Engineer: The target is 8-oxo-dGTP diphosphatase: MKVIKVVAAIIHEDHKILIAKRNYGEFDGLFEFPGGKVEPGETGEEAIVREIQEEMHVDIAVERFYTNVQYDYPTFHLDMDCYLCHLEDHHLKLDAHSEVKWIDHDDPSIKWCPADTFVINTLIERGF

The starting design is a 64-residue minibinder: QSEAEKRRELNRIFNEVLLKVYELEEDPEKTRKIIRKLQEFYLKEPEFLLKNGPEGVTEFLLSQ

Co-folded model of the target and the binder:
């Protein structure tokens, strides 16, 4: 099975985290932690900085690795590293998402992409 | 069925149930409870998902 290495950003500020609603594909309208594929020659940290710049047009700083999610889709295996990050500027422009939200708790109105349901669970277990 | 095949089928069922619950249940609090229960089955009792399939699991969870 093909393995796709992806990275996601857990961007936090003032006890809130940033989540983004997808605007395309099978999971259109569901929320995710923003990110994307690691490109050849990139570290995971380089990839997440690049992805957030491409998707949201902001600079982030990576604080640390947070968690990993492994998830099998029908045609590929997702290997996703999640990094704790903070914004270095606040002028977001959304190219890949229809909206963003800052959440300070596990809001039941948020509909998550399948793999991201496990990321939010880990956040809750660790005190979010 | 190999372990890899079981994992792919399990995740297919999870994804389909998740999307059906989002479609069919309007109450956010109830939706959240159902998804938590789905995750419990996925992590602790995956054979329940495999035995009942996406339609059976959805019907069971929504009947709670």
């Amino acid at each position: 099975m093909k393995v796709i290495k992806v990275v996601a950003a857990i961007i936090h500020e003032d006890h809130k985290i940033l989540i983004a609603k997808r605007n395309y594909g099978e999971f259109d309208g569901l929320f995710e932690f923003p990110g994307g594929k690691v490109e050849p020659g990139e570290t995971g940290e380089e990839a997440i900085v690049r992805e957030i710049q491409e998707e949201m047009h902001v600079d982030i700083a990576v604080e640390r690795f947070y968690t990993n999610v492994q998830y099998d889709y029908p045609t590929f295996h997702l290997d996703m590293d999640c990094y704790l990050c903070h914004l270095e500027d606040h002028h977001l422009k959304l190219d890949a998402h229809s909206e963003v939200k800052w959440i300070d708790h596990d809001d039941p109105s948020i509909k998550w992409c399948p793999a991201d349901t496990f990321v939010i669970n880990t956040l809750i277990e660790r005190g979010f | 069925q190999s372990e890899a095949e079981k994992r792919r089928e399990l995740n297919r069922i999870f994804n389909e149930v998740l999307l059906k619950v989002y479609e069919l249940e309007e109450d956010p609090e109830k939706t959240r409870k159902i998804i938590r229960k789905l995750q419990e089955f996925y992590l602790k009792e995956p054979e329940f998902l495999l035995k009942n399939g996406p339609e059976g699991v959805t019907e069971f969870l929504l009947s709670q």

How does it sit?

Analyst: All structures and effects here are inferred from computational predictions, not measured. The binder's first helix runs from target Y71 and D72 past P114 to K111 and W112. Its second meets the target loop around D106 and P108, and the helix carrying T117, F118 and N121.

Engineer: With that as the working design, what do the binder edits L19->N and Y42->F do?

Analyst: L19 rests against target F27, and Y42 against target F118. The pair is predicted to impair binding. No reliable pose emerges; polar asparagine may suit F27 poorly, but either edit could be responsible.

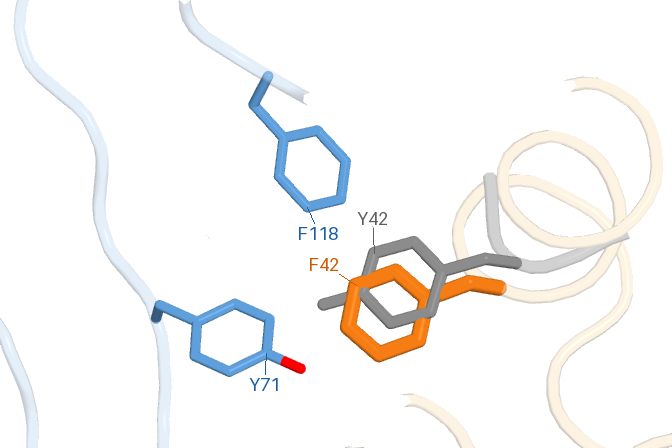
Y42->F beside target Y71 and F118, with the old side chain gray, the new one orange and target residues blue. Dashes in these pictures mark polar contacts in a single prediction; some don't hold up in repeat predictions, and the text doesn't count them.

Engineer: What about R7->Y, F14->Y and L19->V?

Analyst: R7 touches target D72, F14 meets target P114 and F118, and L19 meets target F27. The modelled interaction gets weaker. The mutant's placement is uncertain, though burying a hydroxyl at position 14 is one possible cost.

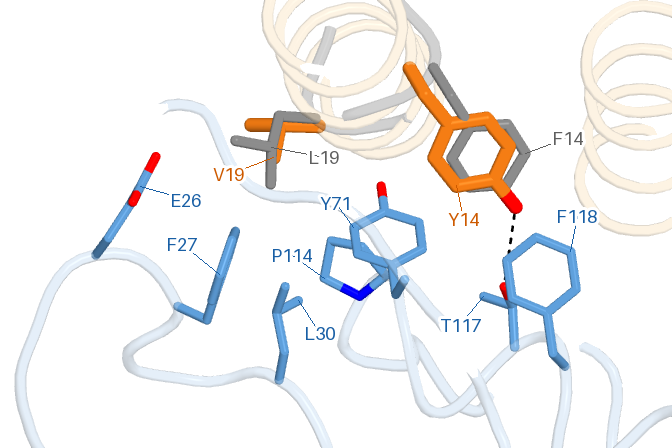
F14->Y and L19->V near target F27, P114 and F118.

Engineer: And N11->K, N15->Y and L18->T?

Analyst: N11 hydrogen-bonds to the target's D72 backbone and N15 to its Y71, while L18 covers its P114. The predicted effect is negative. With no dependable pose, I can only suggest that larger side chains at 11 and 15 crowd the target strand.

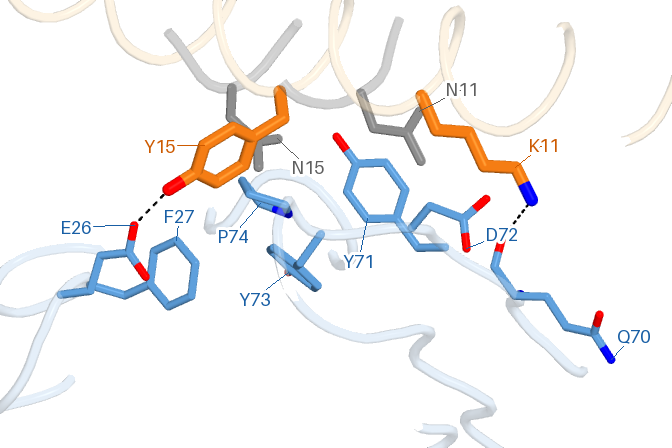
N15->Y and N11->K near target F27, Y71 and D72.

Engineer: Suppose R7->Y comes with N15->A.

Analyst: R7 lies against target D72, and N15 against target Y71 and P114. This mutant is predicted to improve binding and becomes the working design. Y7 still touches D72, while A15 gives up the Y71 hydrogen bond and meets target F27. A small nonpolar group may fit better there, though neither edit is isolated.

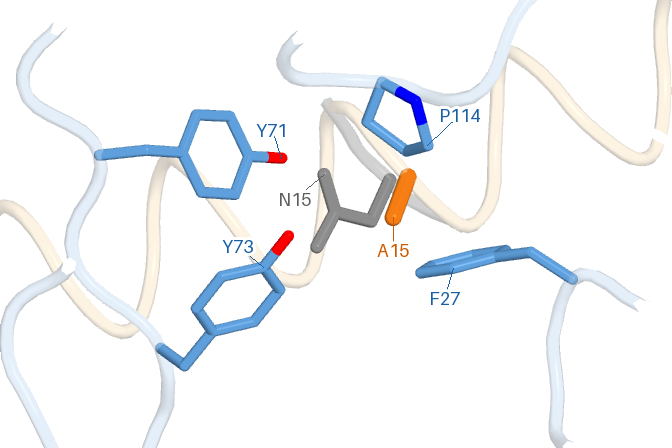
N15->A among target F27, Y71 and P114.

Engineer: What does Y22->I do alone?

Analyst: Y22 contacts target L30 and hydrogen-bonds with target K111 and the W112 backbone. The modelled interaction gets much weaker. No convincing pose remains, probably because isoleucine lacks both the ring's reach and its hydroxyl.

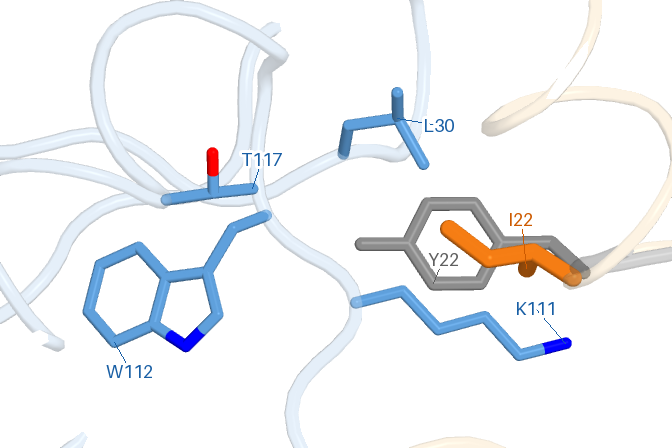
Y22->I overlaid on the earlier pose, near target L30, K111 and W112.

Engineer: How about N11->P, R32->M and Q39->K?

Analyst: N11 meets the target's Y71 and D72, R32 its D106 and P108, and Q39 hydrogen-bonds to its T117. The predicted effect is strongly negative. The pose is unresolved; proline may distort the first helix, but the other edits could contribute.

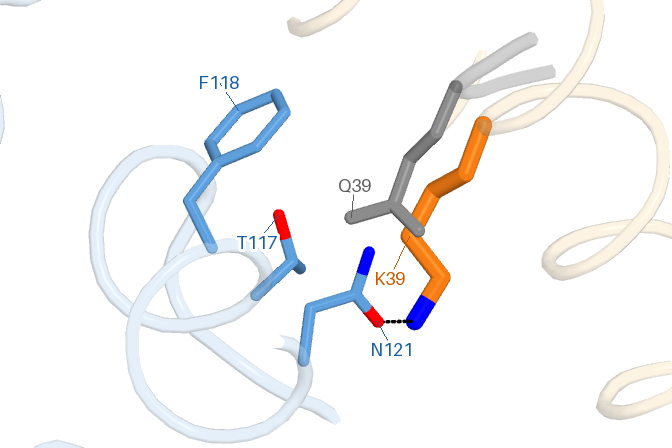
Q39->K beside target T117, F118 and N121.

Engineer: And R32->Q with L43->Q?

Analyst: R32 leans on target D106 and P108, and L43 on target F118. Together they are predicted to impair binding severely. Q32 hydrogen-bonds to the D106 backbone, but Q43 finds no stable partner, and first-helix contacts with target D72 and P74 disappear. Those distant losses suggest that the binder shifts.

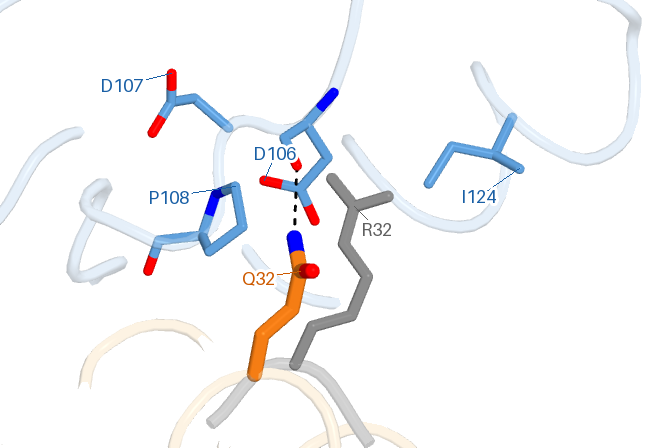
R32->Q near target D106 and P108.

Engineer: What happens with E29->K?

Analyst: E29 sits against target P108. The modelled interaction becomes far weaker. There is no trustworthy pose, and that contact does not explain why reversing the charge costs so much.

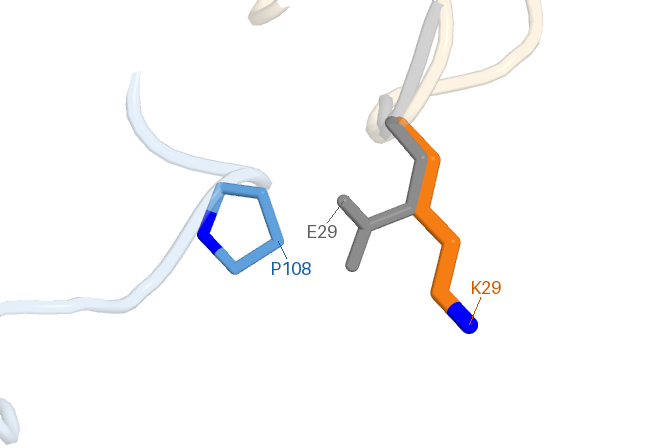
E29->K overlaid on the earlier pose, beside target P108.

Engineer: What about Y7->R, N11->G and L43->Q?

Analyst: Y7 touches target D72, N11 target Y71 and D72, and L43 target F118. The predicted effect is positive, and all three enter the working design. R7 forms a salt bridge with D72, G11 keeps a backbone hydrogen bond to Y71, and Q43 rests on F118. Binder Y42 also reaches Y71. Glycine may let the helix approach the strand more closely, though the credit cannot be divided.

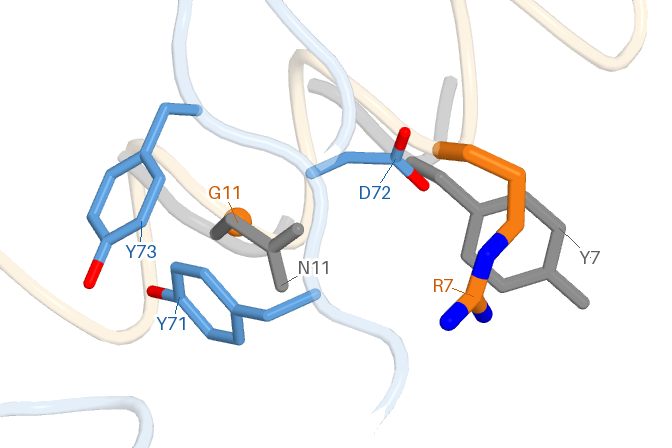
N11->G and Y7->R along target Y71, D72 and Y73.

Engineer: And R8->Y, L19->F and Y42->R?

Analyst: R8 meets target M1, L19 target F27, and Y42 target Y71 and F118. This combination is predicted to impair binding greatly. Its geometry is uncertain; added bulk or a charge between the target's rings might be at fault.

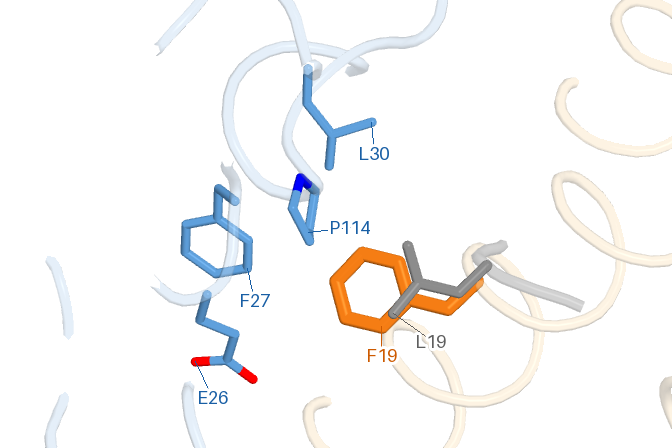
L19->F near target E26, F27 and L30.

Engineer: What does Q39->I do?

Analyst: Q39 hydrogen-bonds to target T117 and touches target F118. The modelled interaction gets stronger, so the working design takes I39. It nestles against target T117, F118 and N121, suggesting that nonpolar packing is worth more here than glutamine's hydrogen bonds.

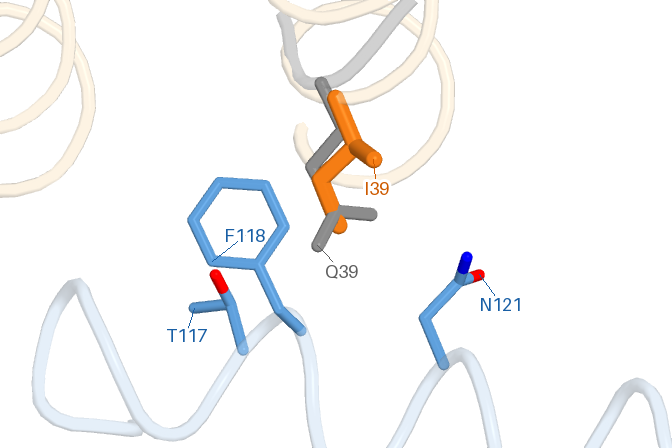
Q39->I beside target T117, F118 and N121.

Engineer: How do L18->H and Y42->F fare?

Analyst: L18 contacts target P114 and T117, and Y42 target Y71 and F118. Their predicted effect is negative. Both new residues keep those partners, and H18 adds a hydrogen bond to the target's W112 backbone, but binder Q43 leaves F118. That loss may matter, though which edit causes it is unclear.

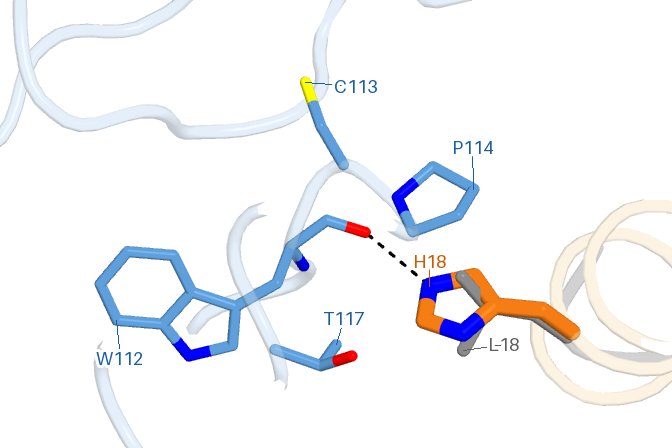
L18->H near target W112, P114 and T117.

Engineer: And Y22->L?

Analyst: Y22 spans target L30, K111 and W112. Leucine is predicted to impair binding sharply. As with isoleucine, no pose is reliable, so hydrophobicity alone seems unable to replace tyrosine.

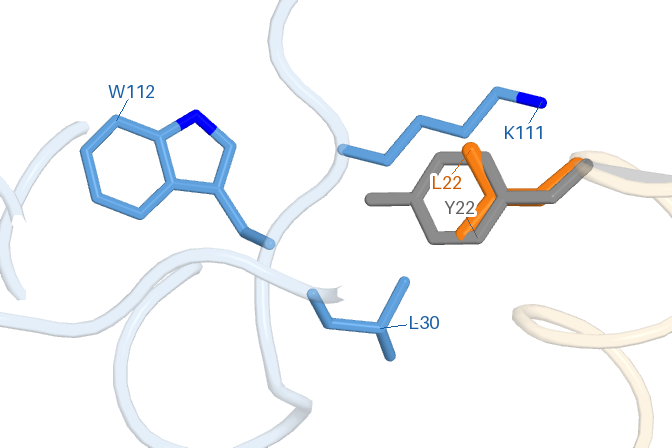
Y22->L overlaid on the earlier pose, near target L30, K111 and W112.

Engineer: What about R8->M?

Analyst: R8 lies against target M1. The modelled interaction gets much weaker. Yet M8 keeps that contact and adds target P74, so the contacts leave this result unexplained.

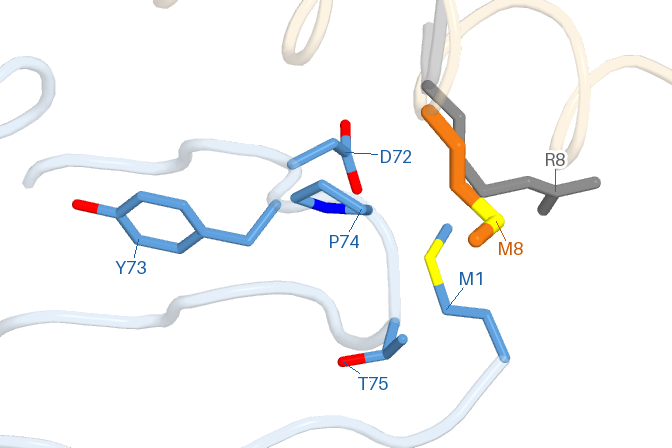
R8->M near target M1 and P74.

Engineer: Suppose P28->I comes with E29->L.

Analyst: Both original residues touch target P108. The predicted effect is heavily negative. The mutant cannot be placed with confidence. Proline and glutamate both suit the beginning of a helix, so replacing them may unsettle the second helix.

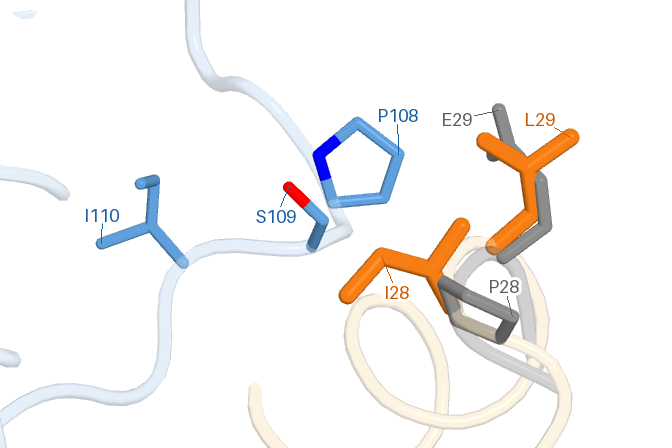
P28->I and E29->L overlaid on the earlier pose, near target P108, S109 and I110.

Engineer: What does R7->Y do by itself?

Analyst: R7 has a salt bridge to target D72. Tyrosine is predicted to impair binding greatly. It touches D72 without pairing charges, and binder R32 replaces R36 as target D106's salt-bridge partner. The earlier gain with Y7 came alongside N15->A, when R7 had no bridge to lose, which may explain the difference.

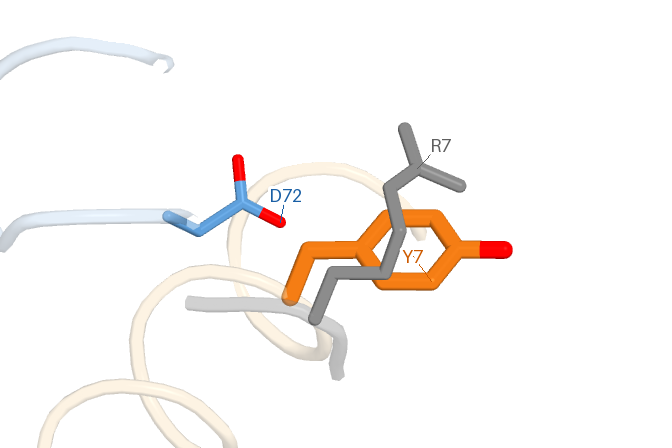
R7->Y beside target D72.

Engineer: And L18->Q?

Analyst: L18 rests on target P114 and T117. This edit is predicted to improve binding and joins the working design. Q18 hydrogen-bonds to target T117 and the W112 backbone. Binder A15 gains target F27 and P28 gains target S109, though R36 loses its salt bridge. Glutamine probably satisfies polar groups that leucine cannot; histidine bonds only to W112.

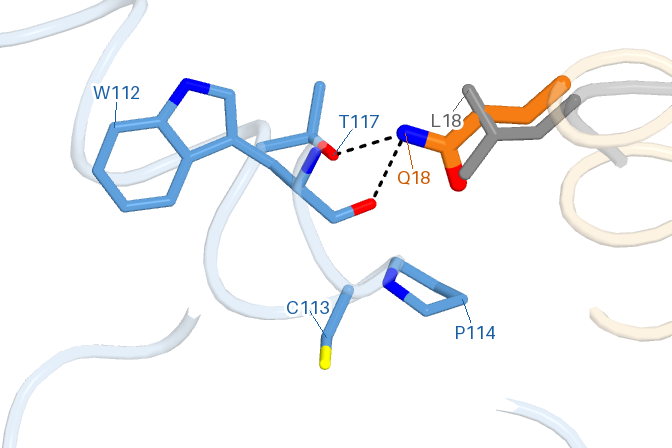
L18->Q near target W112, P114 and T117.

Engineer: How about R7->H?

Analyst: R7 pairs with target D72. With histidine, the modelled interaction gets weaker. H7 only grazes D72, and binder A15 and L19 lose target F27. Histidine is likely too short and too rarely charged to replace arginine.

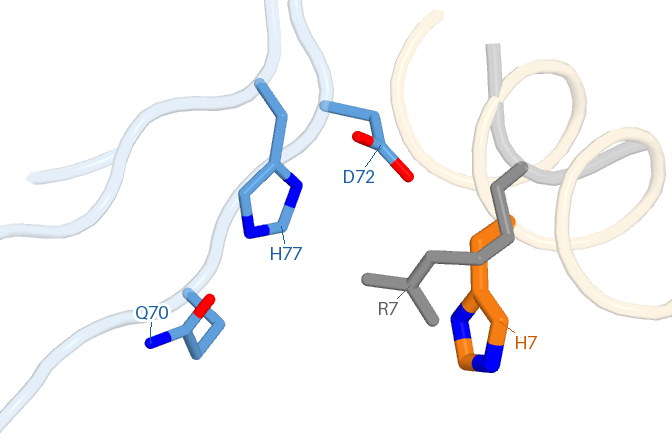
R7->H near target Q70, D72 and H77.

Engineer: What happens with F14->V?

Analyst: F14 sits among target Y71, P114 and F118. The predicted effect is strongly negative. V14 hardly reaches Y71, binder Y42 loses that residue, and I39 loses target N121. The ring apparently fills a central space and supports its neighbours.

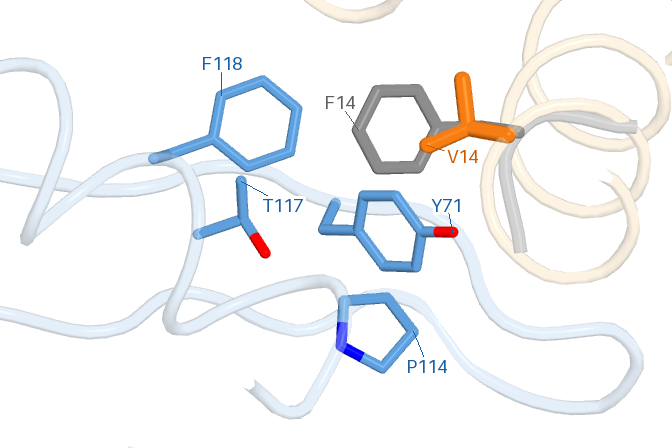
F14->V among target Y71, P114 and F118.

Engineer: Which design is best overall?

Analyst: The one carrying N11->G, N15->A, L18->Q, Q39->I and L43->Q: QSEAEKRRELGRIFAEVQLKVYELEEDPEKTRKIIRKLIEFYQKEPEFLLKNGPEGVTEFLLSQ

Its predicted binding is far better than the starting design's, and its interface is confidently modelled.

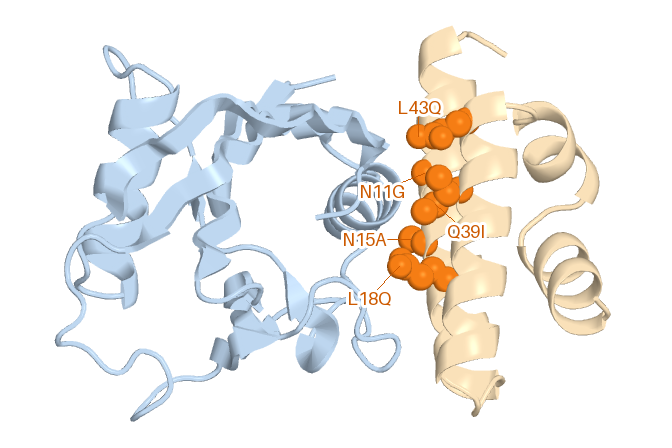
The final complex, with the target pale blue, the binder pale orange and side chains that differ from the start as orange spheres.

Engineer: So what does this target want from a binder?

Analyst: The predictions favor two aromatic anchors: F14 against target Y71, P114 and F118, and Y22 against target L30, K111 and W112. They prefer arginine at 7 to pair with target D72, glutamine at 18 to hydrogen-bond with target W112 and T117, and nonpolar isoleucine at 39 against the target helix. Small residues at 11 and 15 look useful, as does keeping L19, P28, R32 and Y42, but that evidence comes only from combined edits. The predictions argue against aliphatic replacements for either anchor, giving up the D72 salt bridge, and, for unclear reasons, methionine at 8 or lysine at 29.